# Recognition of a Thauera DUF3168 protein by a minibinder

A tyrosine, together with a leucine and a phenylalanine, formed a nonpolar patch on the target, a DUF3168 domain-containing protein from an unclassified Thauera. The site also took in an extended stretch rich in isoleucine and leucine near the end of the chain. All structures and binding outcomes described here came from computation, not measurement.

Target sequence: MPDALSQNAIDALGVAVDSLLPDAPPAGLSRTRALDVRHVRPLGLGGYVGHHVAPEGALFGRRLNARLNLSINGGSEADARAHVHNLASHLLSLSRSELHAAGIHRMARADSSDARAILFDIDFEFIRPPATSEGVITDLILDIAPDG

Starting binder, 94 residues: SYVEKIEYIGGDMDEQKGIIYLKSGKKLESTAKLEGNKIIFYLKNEEGKALRVTITAKFKRKFMEEDKELLREVAVLKMVDNMKIILEHFKKLN

Co-folded model of the target and the binder:
């Protein structure tokens, strides 16, 4: 079972991907989105990335690697293939700035044996302020000693 | 804060390895081990001097598996917030 930060990162990837997808497909076609998160890792020790300067605060995060599968259903084969082409062209035309603003650091098209499907390999970073420890942890004790 | 950022470089969730980048431009190598309700940071500076920084959390209830991630977060924050004192301890090593 993934921890809360990892689950939040997975959910955030879904939101980010959906924000980059164009409007609904043409009449007669439908689009199915699936995300297969293959790897989740901390960005720093315990997930700690660093501090914001303005406003000041700690930041925690995860890096995800995922496979995005966009499948076009319905319509004629010609209509579906045309939409697959248009959808792929749209996503491949996104600037590095647009992708990075959504938290996506890499979005690379992968080969697909299905003419109705588009595959992308995605690297995503989710960063958030600290989780609250209120009501759970009552004290933290720090000890510093030589190691050796 | 004396810490610029921390980079994860490997390990597993119970023994994470990272590099702590200080605002001075210097670095600390770190291994963070989770043992029960504690995180132990094994820190080594550029001169090879080494410290153990242990953060022990007192939980309102029995420590459970799902509490580990919160422990990691609060522990690393406690270490980061006390980096000045940690660096002072490094200066006192032979």
């Amino acid at each position: 079972m993934p921890d809360a930060l990892s689950q939040n990162a997975i959910d955030a990837l879904g939101v980010a991907v959906d924000s980059l997808l164009p409007d609904a497909p043409p009449a007669g076609l439908s689009r199915t989105r699936a995300l297969d998160v293959r790897h989740v890792r901390p960005l720093g020790l315990g997930g700690y990335v660093g501090h914001h300067v303005a406003p000041e605060g700690a930041l925690f995060g995860r890096r995800l690697n995922a496979r995005l599968n966009l499948s076009i259903n319905g319509g004629s084969e010609a209509d579906a293939r045309a939409h697959v082409h248009n959808l792929a062209s749209h996503l491949l035309s996104l600037s590095r700035s647009e992708l990075h603003a959504a938290g996506i650091h890499r979005m690379a098209r992968a080969d697909s044996s299905d003419a109705r499907a588009i595959l992308f390999d995605i690297d995503f970073e989710f960063i958030r302020p600290p989780a609250t420890s209120e009501g759970v942890i009552t004290d933290l004790i720090l000890d510093i000693a030589p190691d050796g | 804060s004396y810490v610029e950022k921390i980079e994860y470089i490997g390990g597993d969730m119970d023994e994470q390895k990272g590099i702590i980048y200080l605002k001075s431009g210097k670095k600390l190598e770190s291994t963070a081990k989770l043992e029960g309700n504690k995180i132990i940071f094994y820190l080594k500076n550029e001169e090879g001097k080494a410290l153990r920084v242990t953060i022990t959390a007192k939980f309102k209830r029995k420590f459970m598996e799902e509490d580990k991630e919160l422990l990691r977060e609060v522990a690393v924050l406690k270490m980061v917030d006390n980096m000045k004192i940690i660096l002072e301890h490094f200066k006192k090593l032979n």

The binder's helix lay against target Leu45, Tyr48 and Phe60, while its fifth strand and the following loop paired with the target backbone between Val136 and Asp147. Each step made substitutions in the current lead, the best binder so far, and was compared with it.

## The helix and the paired strand

Step 1 introduced A50S+R72W+V74A+I85E, and the modelled interaction got stronger. On the helix, Trp72 and Glu85 rested against target Gly46 and Ile144 respectively, which their predecessors had only grazed. Ala74 kept target Leu140 but lost Ile137, and Ser50 preserved the strand's backbone bond to target Asp147. No single substitution could be credited, and all four were carried forward.

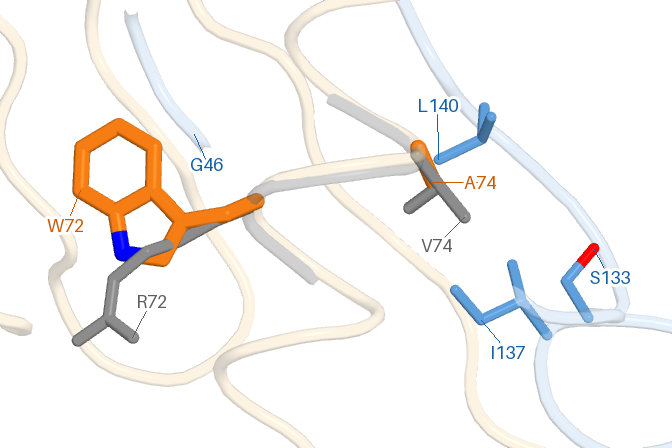
V74A and R72W near target Gly46, Ile137 and Leu140, with old side chains gray, new ones orange and target residues blue. Each close-up shows one of several predicted models, with close polar atoms joined by dashes; the text counts only contacts that most of the models share.

Step 2, G18M+R52M+T56Y+E69N, made the modelled interaction much weaker. Met18 reached target Leu45 and Tyr56 kept its backbone pairing, but Met52 gave up a salt bridge to target Asp147. Asn69 lost the glutamate's bonds to target Ala4, Leu5 and Arg128. These losses plausibly outweighed the gain.

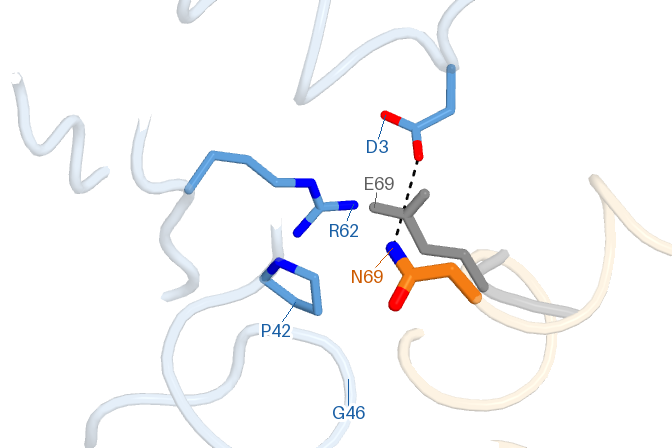
E69N near target Asp3, Gly46 and Arg62, with the old binder laid onto the new pose.

With F41P+V53T+E73N+A74L in step 3, the modelled interaction weakened sharply. Asn73 still met target Phe60 but lacked the glutamate's salt bridge to Arg128 and hydrogen bond to the Ala131 backbone. Leu74 traded target Leu140 for Ile137. Pro41, having no backbone amide hydrogen, may also have disturbed the binder's fourth strand.

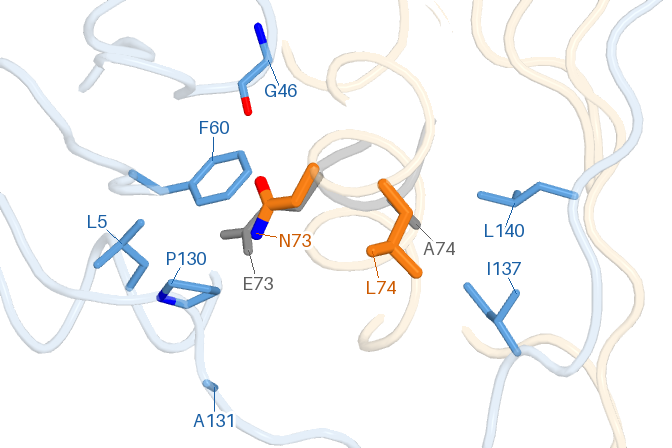
E73N and A74L with target Phe60, Ala131, Ile137 and Leu140.

## The target's loops and amino terminus

Step 4 brought Q16E+K60L and a stronger modelled interaction. On the second strand, Glu16 retained the hydrogen bond to the backbone of target Gly46. In the loop, Leu60 held target Val136 as lysine had and added Thr138, while binder Tyr8, Phe41 and Val53 regained earlier contacts. Closer packing may have helped, and both substitutions were kept.

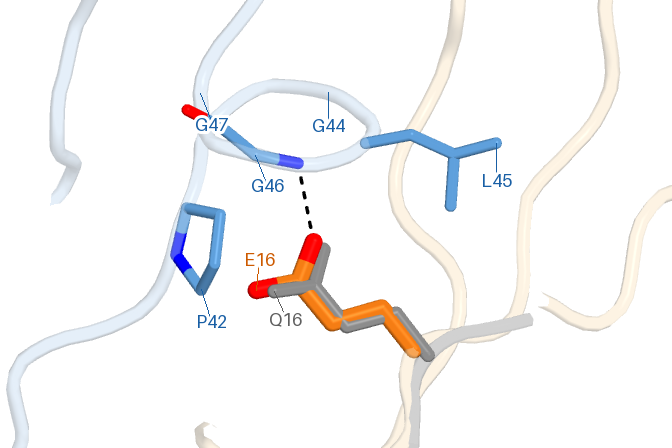
Q16E beside target Gly44, Leu45 and Gly46.

In step 5, E69L alone strengthened the modelled interaction. The helix glutamate had bonded to the backbone of target Ala4 and Leu5 and paired with Arg128, but it sat near the negative charge of Asp3. Leucine kept only nonpolar contact with target Ala4 and Leu5. That fit, free of repulsion, was apparently worth more than the polar bonds, and this design became the current lead.

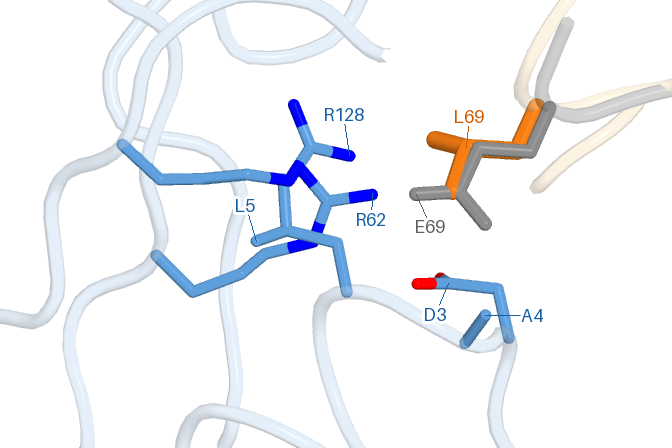
E69L among target Asp3, Ala4, Leu5, Arg62 and Arg128.

Step 6 tested F41Y, and the modelled interaction got weaker. Phenylalanine on the fourth strand had leaned on target Leu45, which tyrosine scarcely reached. The added hydroxyl probably suited this nonpolar spot poorly, and Phe41 stayed.

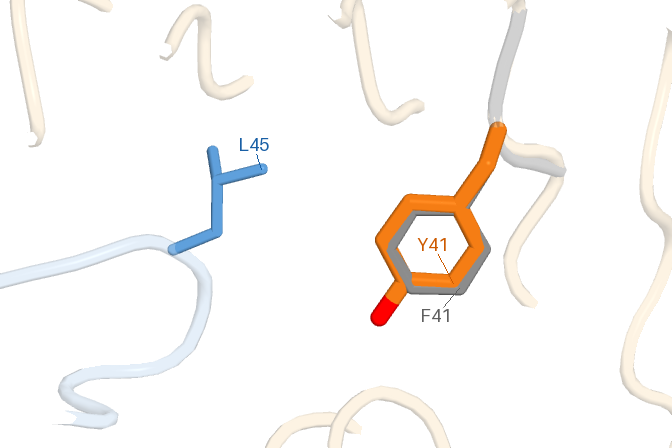
F41Y beside target Leu45.

Step 7 combined I6L+G18M+I55V+H89Q and left the modelled interaction far weaker. On the first strand, Leu6 kept target Tyr48 but lost Leu45, which Met18 now contacted. Val55 shifted from target Leu140 to Leu142, and Gln89 remained on target Ile144. Methionine in place of glycine may have crowded the site here and in step 2, but it was never tested alone.

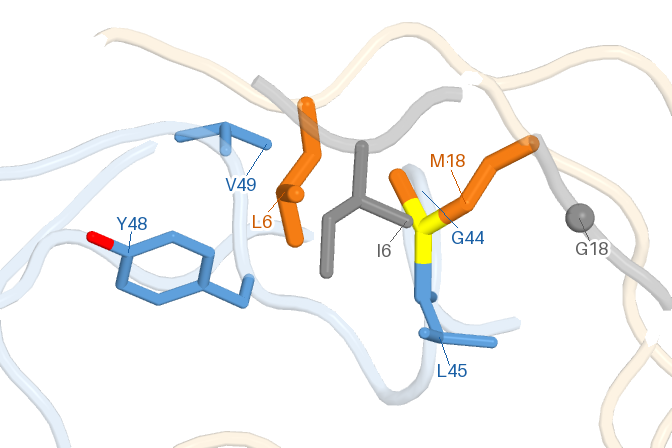
I6L and G18M with target Leu45, Tyr48 and Val49.

After Y8F+K78M in step 8, the modelled interaction was weaker. Phe8 matched the tyrosine's contacts with target Arg41, Pro42 and Gly44, whereas Met78 on the helix kept target Leu140 but lost Leu142. The missing hydroxyl, the missing lysine or both could have been responsible.

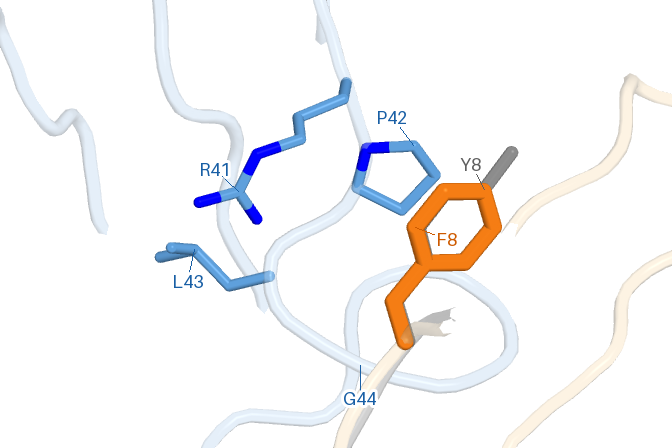
Y8F against target Arg41, Pro42, Leu43 and Gly44.

## The strands and their margins

Step 9, K5E, left the modelled interaction essentially unchanged. The first-strand lysine had only brushed target Val49, and glutamate made no lasting contact, so charge seemed to matter little there. The current lead kept Lys5.

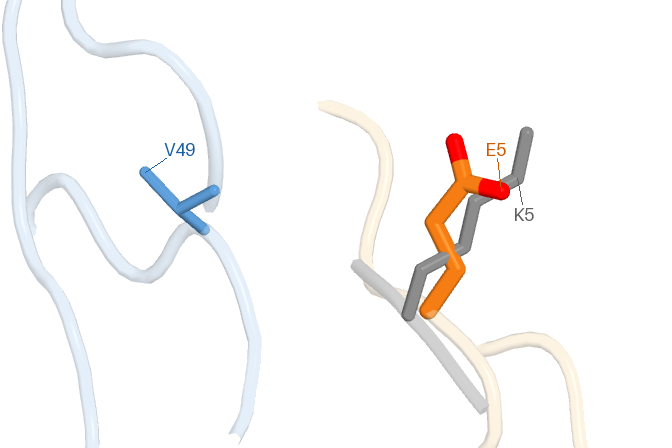
K5E near target Val49.

Step 10 applied K17M+R52N+K78N+D81P, and the modelled interaction became much weaker. The binder could not be placed reliably, so its new contacts were unknown. Arg52 had paired with target Asp147, and Lys78 had covered target Leu140 and Leu142. Losing them, or kinking the helix with Pro81, offered possible explanations.

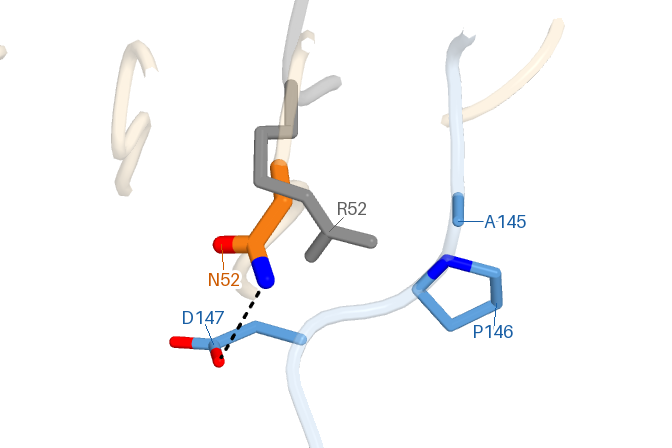
R52N with target Ala145, Pro146 and Asp147.

I55V, on its own in step 11, made little difference to the modelled interaction and was not adopted. Valine, also branched and well suited to a strand, kept target Leu140 and added Leu142. This suggested that the decline in step 7 had involved the other substitutions.

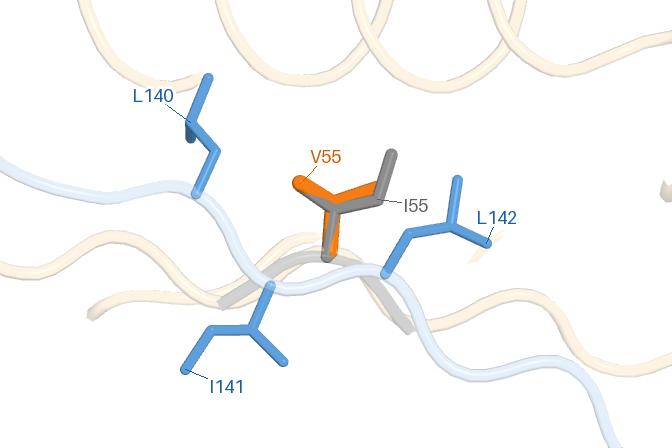
I55V alongside target Leu140, Ile141 and Leu142.

In step 12, Y8D+T56R+R61G+H89F greatly weakened the modelled interaction. Asp8 gained a salt bridge to target Arg41 but lost Pro42. Arg56 kept its backbone bond, and Phe89 spread from target Ile144 onto Ala145 and Pro146. Such gains did not explain the result, although removing the Tyr8 ring or loosening the binder loop with Gly61 might have.

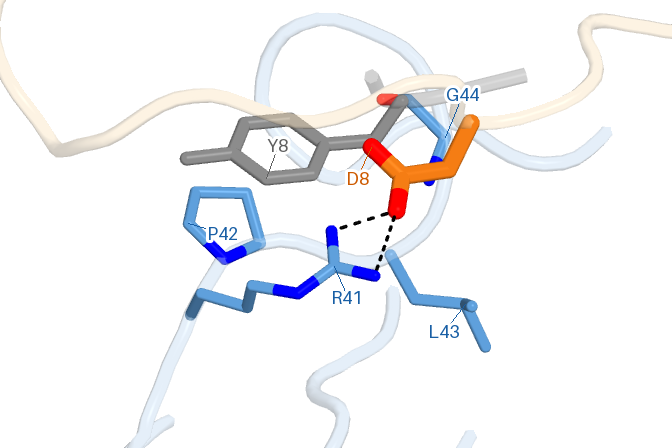
Y8D beside target Arg41, Pro42, Leu43 and Gly44.

Step 13 tried A57I, and the modelled interaction held about level. The larger fifth-strand side chain kept target Ile137 and reached Leu140, but binder Ala74 lost its own contact with that leucine. One contact seemed to replace another, and Ala57 was retained.

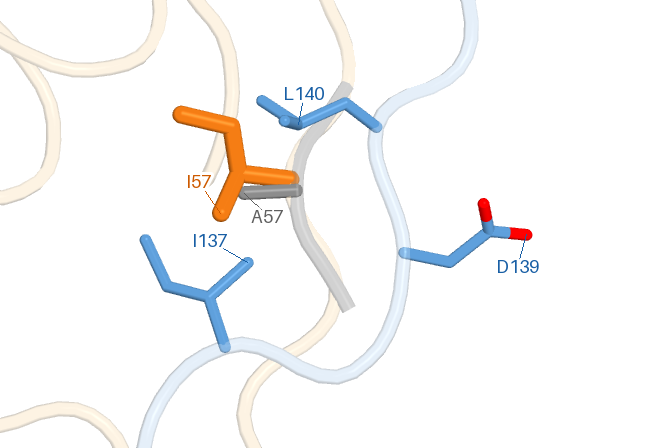
A57I with target Ile137, Asp139 and Leu140.

## The helix face and the second strand

Step 14, E7Q+L51K+L69K+A74V, gave a far weaker modelled interaction. Lys69 formed a salt bridge with target Asp3, but left Ala4 and Leu5 and approached the positive Arg62. Lys51 lost the leucine's hold on target Ile144, and neighbouring Ser50 lost its backbone bond to target Asp147. Val74 regained target Ile137. Placing charges at formerly nonpolar contacts was a likely cost.

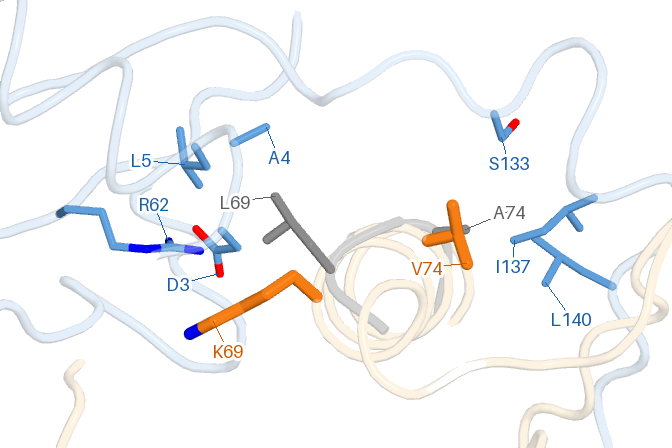
L69K and A74V with target Asp3, Arg62, Ile137 and Leu140.

With I19K in step 15, the modelled interaction stayed about the same. Neither side chain at this second-strand position engaged the target consistently, and the current lead kept Ile19.

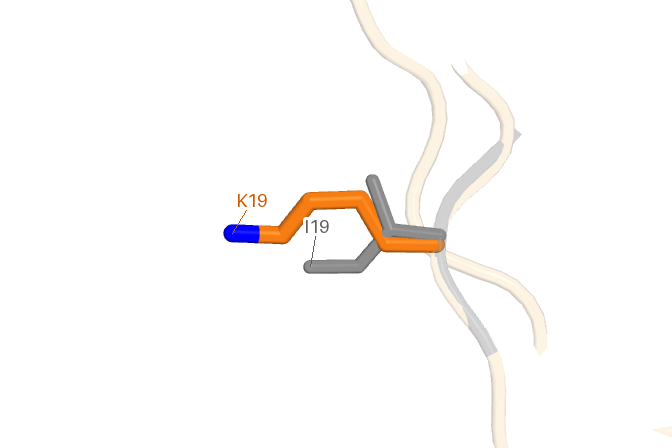
I19K, with no target residue close enough to be drawn.

Step 16 introduced E73W+I86L, which weakened the modelled interaction greatly. Trp73 touched target Leu5, Phe60, Pro130 and Ala131 and bonded to the Gly46 backbone, yet forfeited the Arg128 salt bridge and Ala131 hydrogen bond. Leu86 stayed on target Ile144, though binder Val53 slipped off it. As in step 3, the glutamate's polar bonds seemed hard to replace, but neither step isolated them.

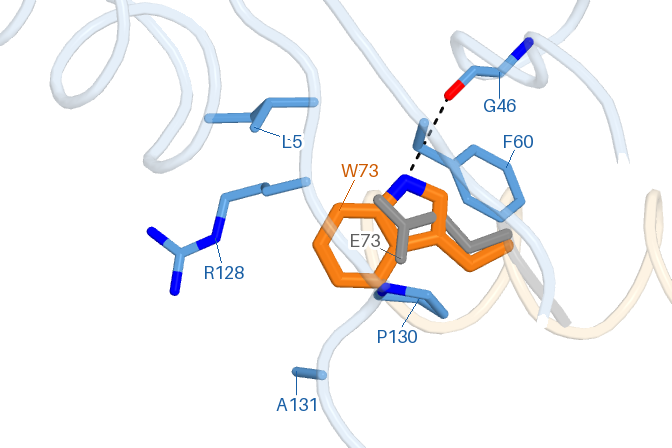
E73W among target Leu5, Phe60, Arg128, Pro130 and Ala131.

Under E16I+L69M+W72R+N82I in step 17, the modelled interaction was much weaker. Ile16 exchanged the hydrogen bond to target Gly46 for contact with Leu45. Met69 lost target Ala4 and Leu5, Arg72 hardly reached target Gly46, and Ile82 stayed on target Leu142. Any of these losses could have contributed.

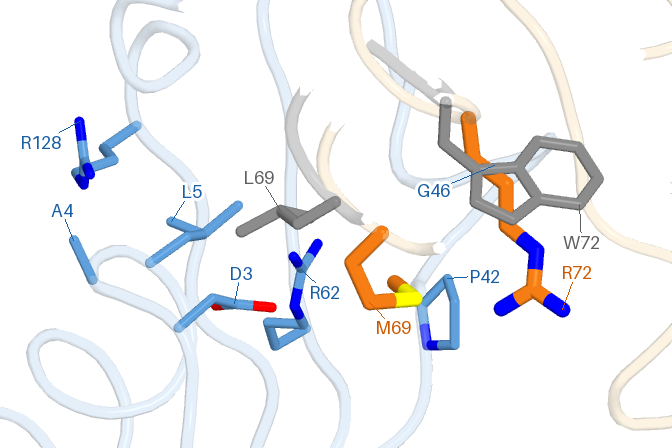
L69M and W72R near target Asp3, Ala4, Leu5 and Gly46.

Step 18 paired E16A+K78L, and the modelled interaction got far weaker. Leu78 preserved the lysine's contacts with target Leu140 and Leu142, while Ala16 met target Leu45 but lost the bond to Gly46. This pointed to the hydrogen bond, although every step that replaced Lys78 had also fared worse.

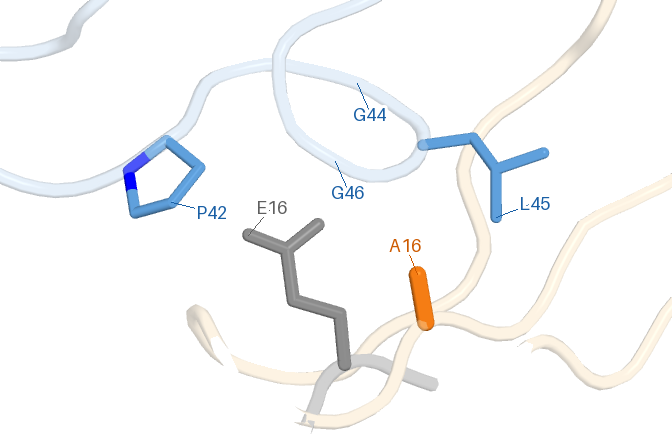
E16A beside target Pro42, Gly44, Leu45 and Gly46.

## The whole interface

The best design emerged from step 5 and carried Q16E+A50S+K60L+E69L+R72W+V74A+I85E. Its modelled interaction was far stronger than that of the starting binder, and its interface was predicted with confidence.

Final binder: SYVEKIEYIGGDMDEEKGIIYLKSGKKLESTAKLEGNKIIFYLKNEEGKSLRVTITAKFLRKFMEEDKLLLWEAAVLKMVDNMKEILEHFKKLN

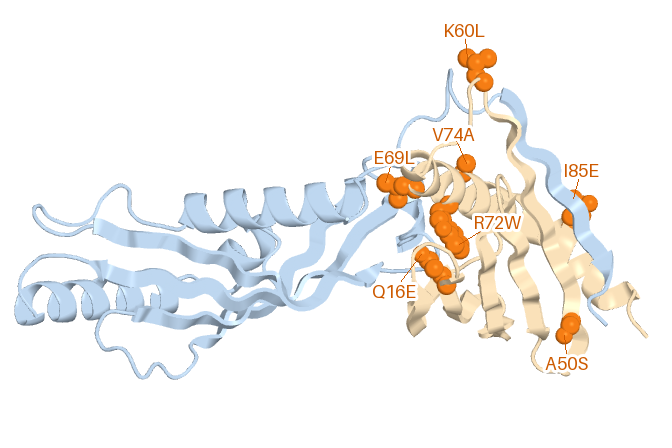
The final complex, with the target pale blue, the binder pale orange and side chains that differ from the start as orange spheres.

The predictions favored a binder whose residues 50 to 60 paired with the target's extended backbone, with nonpolar side chains at 51, 53, 55, 57 and 59 meeting target Ile137, Leu140 and Ile144. Positions 55 and 57 tolerated a change of size. Binder Val76, Leu77 and Val80 covered the patch around target Tyr48, though they were never varied.

The clearest preferences, from single substitutions, were for leucine over glutamate at binder position 69, beside target Ala4 and Leu5, and for phenylalanine over tyrosine at 41, against target Leu45. Combined substitutions suggested keeping Glu73 for target Arg128, Arg52 for target Asp147, and both Trp72 and a hydrogen-bonding residue at 16 for target Gly46, along with binder Tyr8, Gly18 and Lys78. With the same caution, the predictions disfavored charge at binder positions 51 and 69, proline within a strand or helix, and trading the polar bonds at 16, 52 and 73 for nonpolar bulk.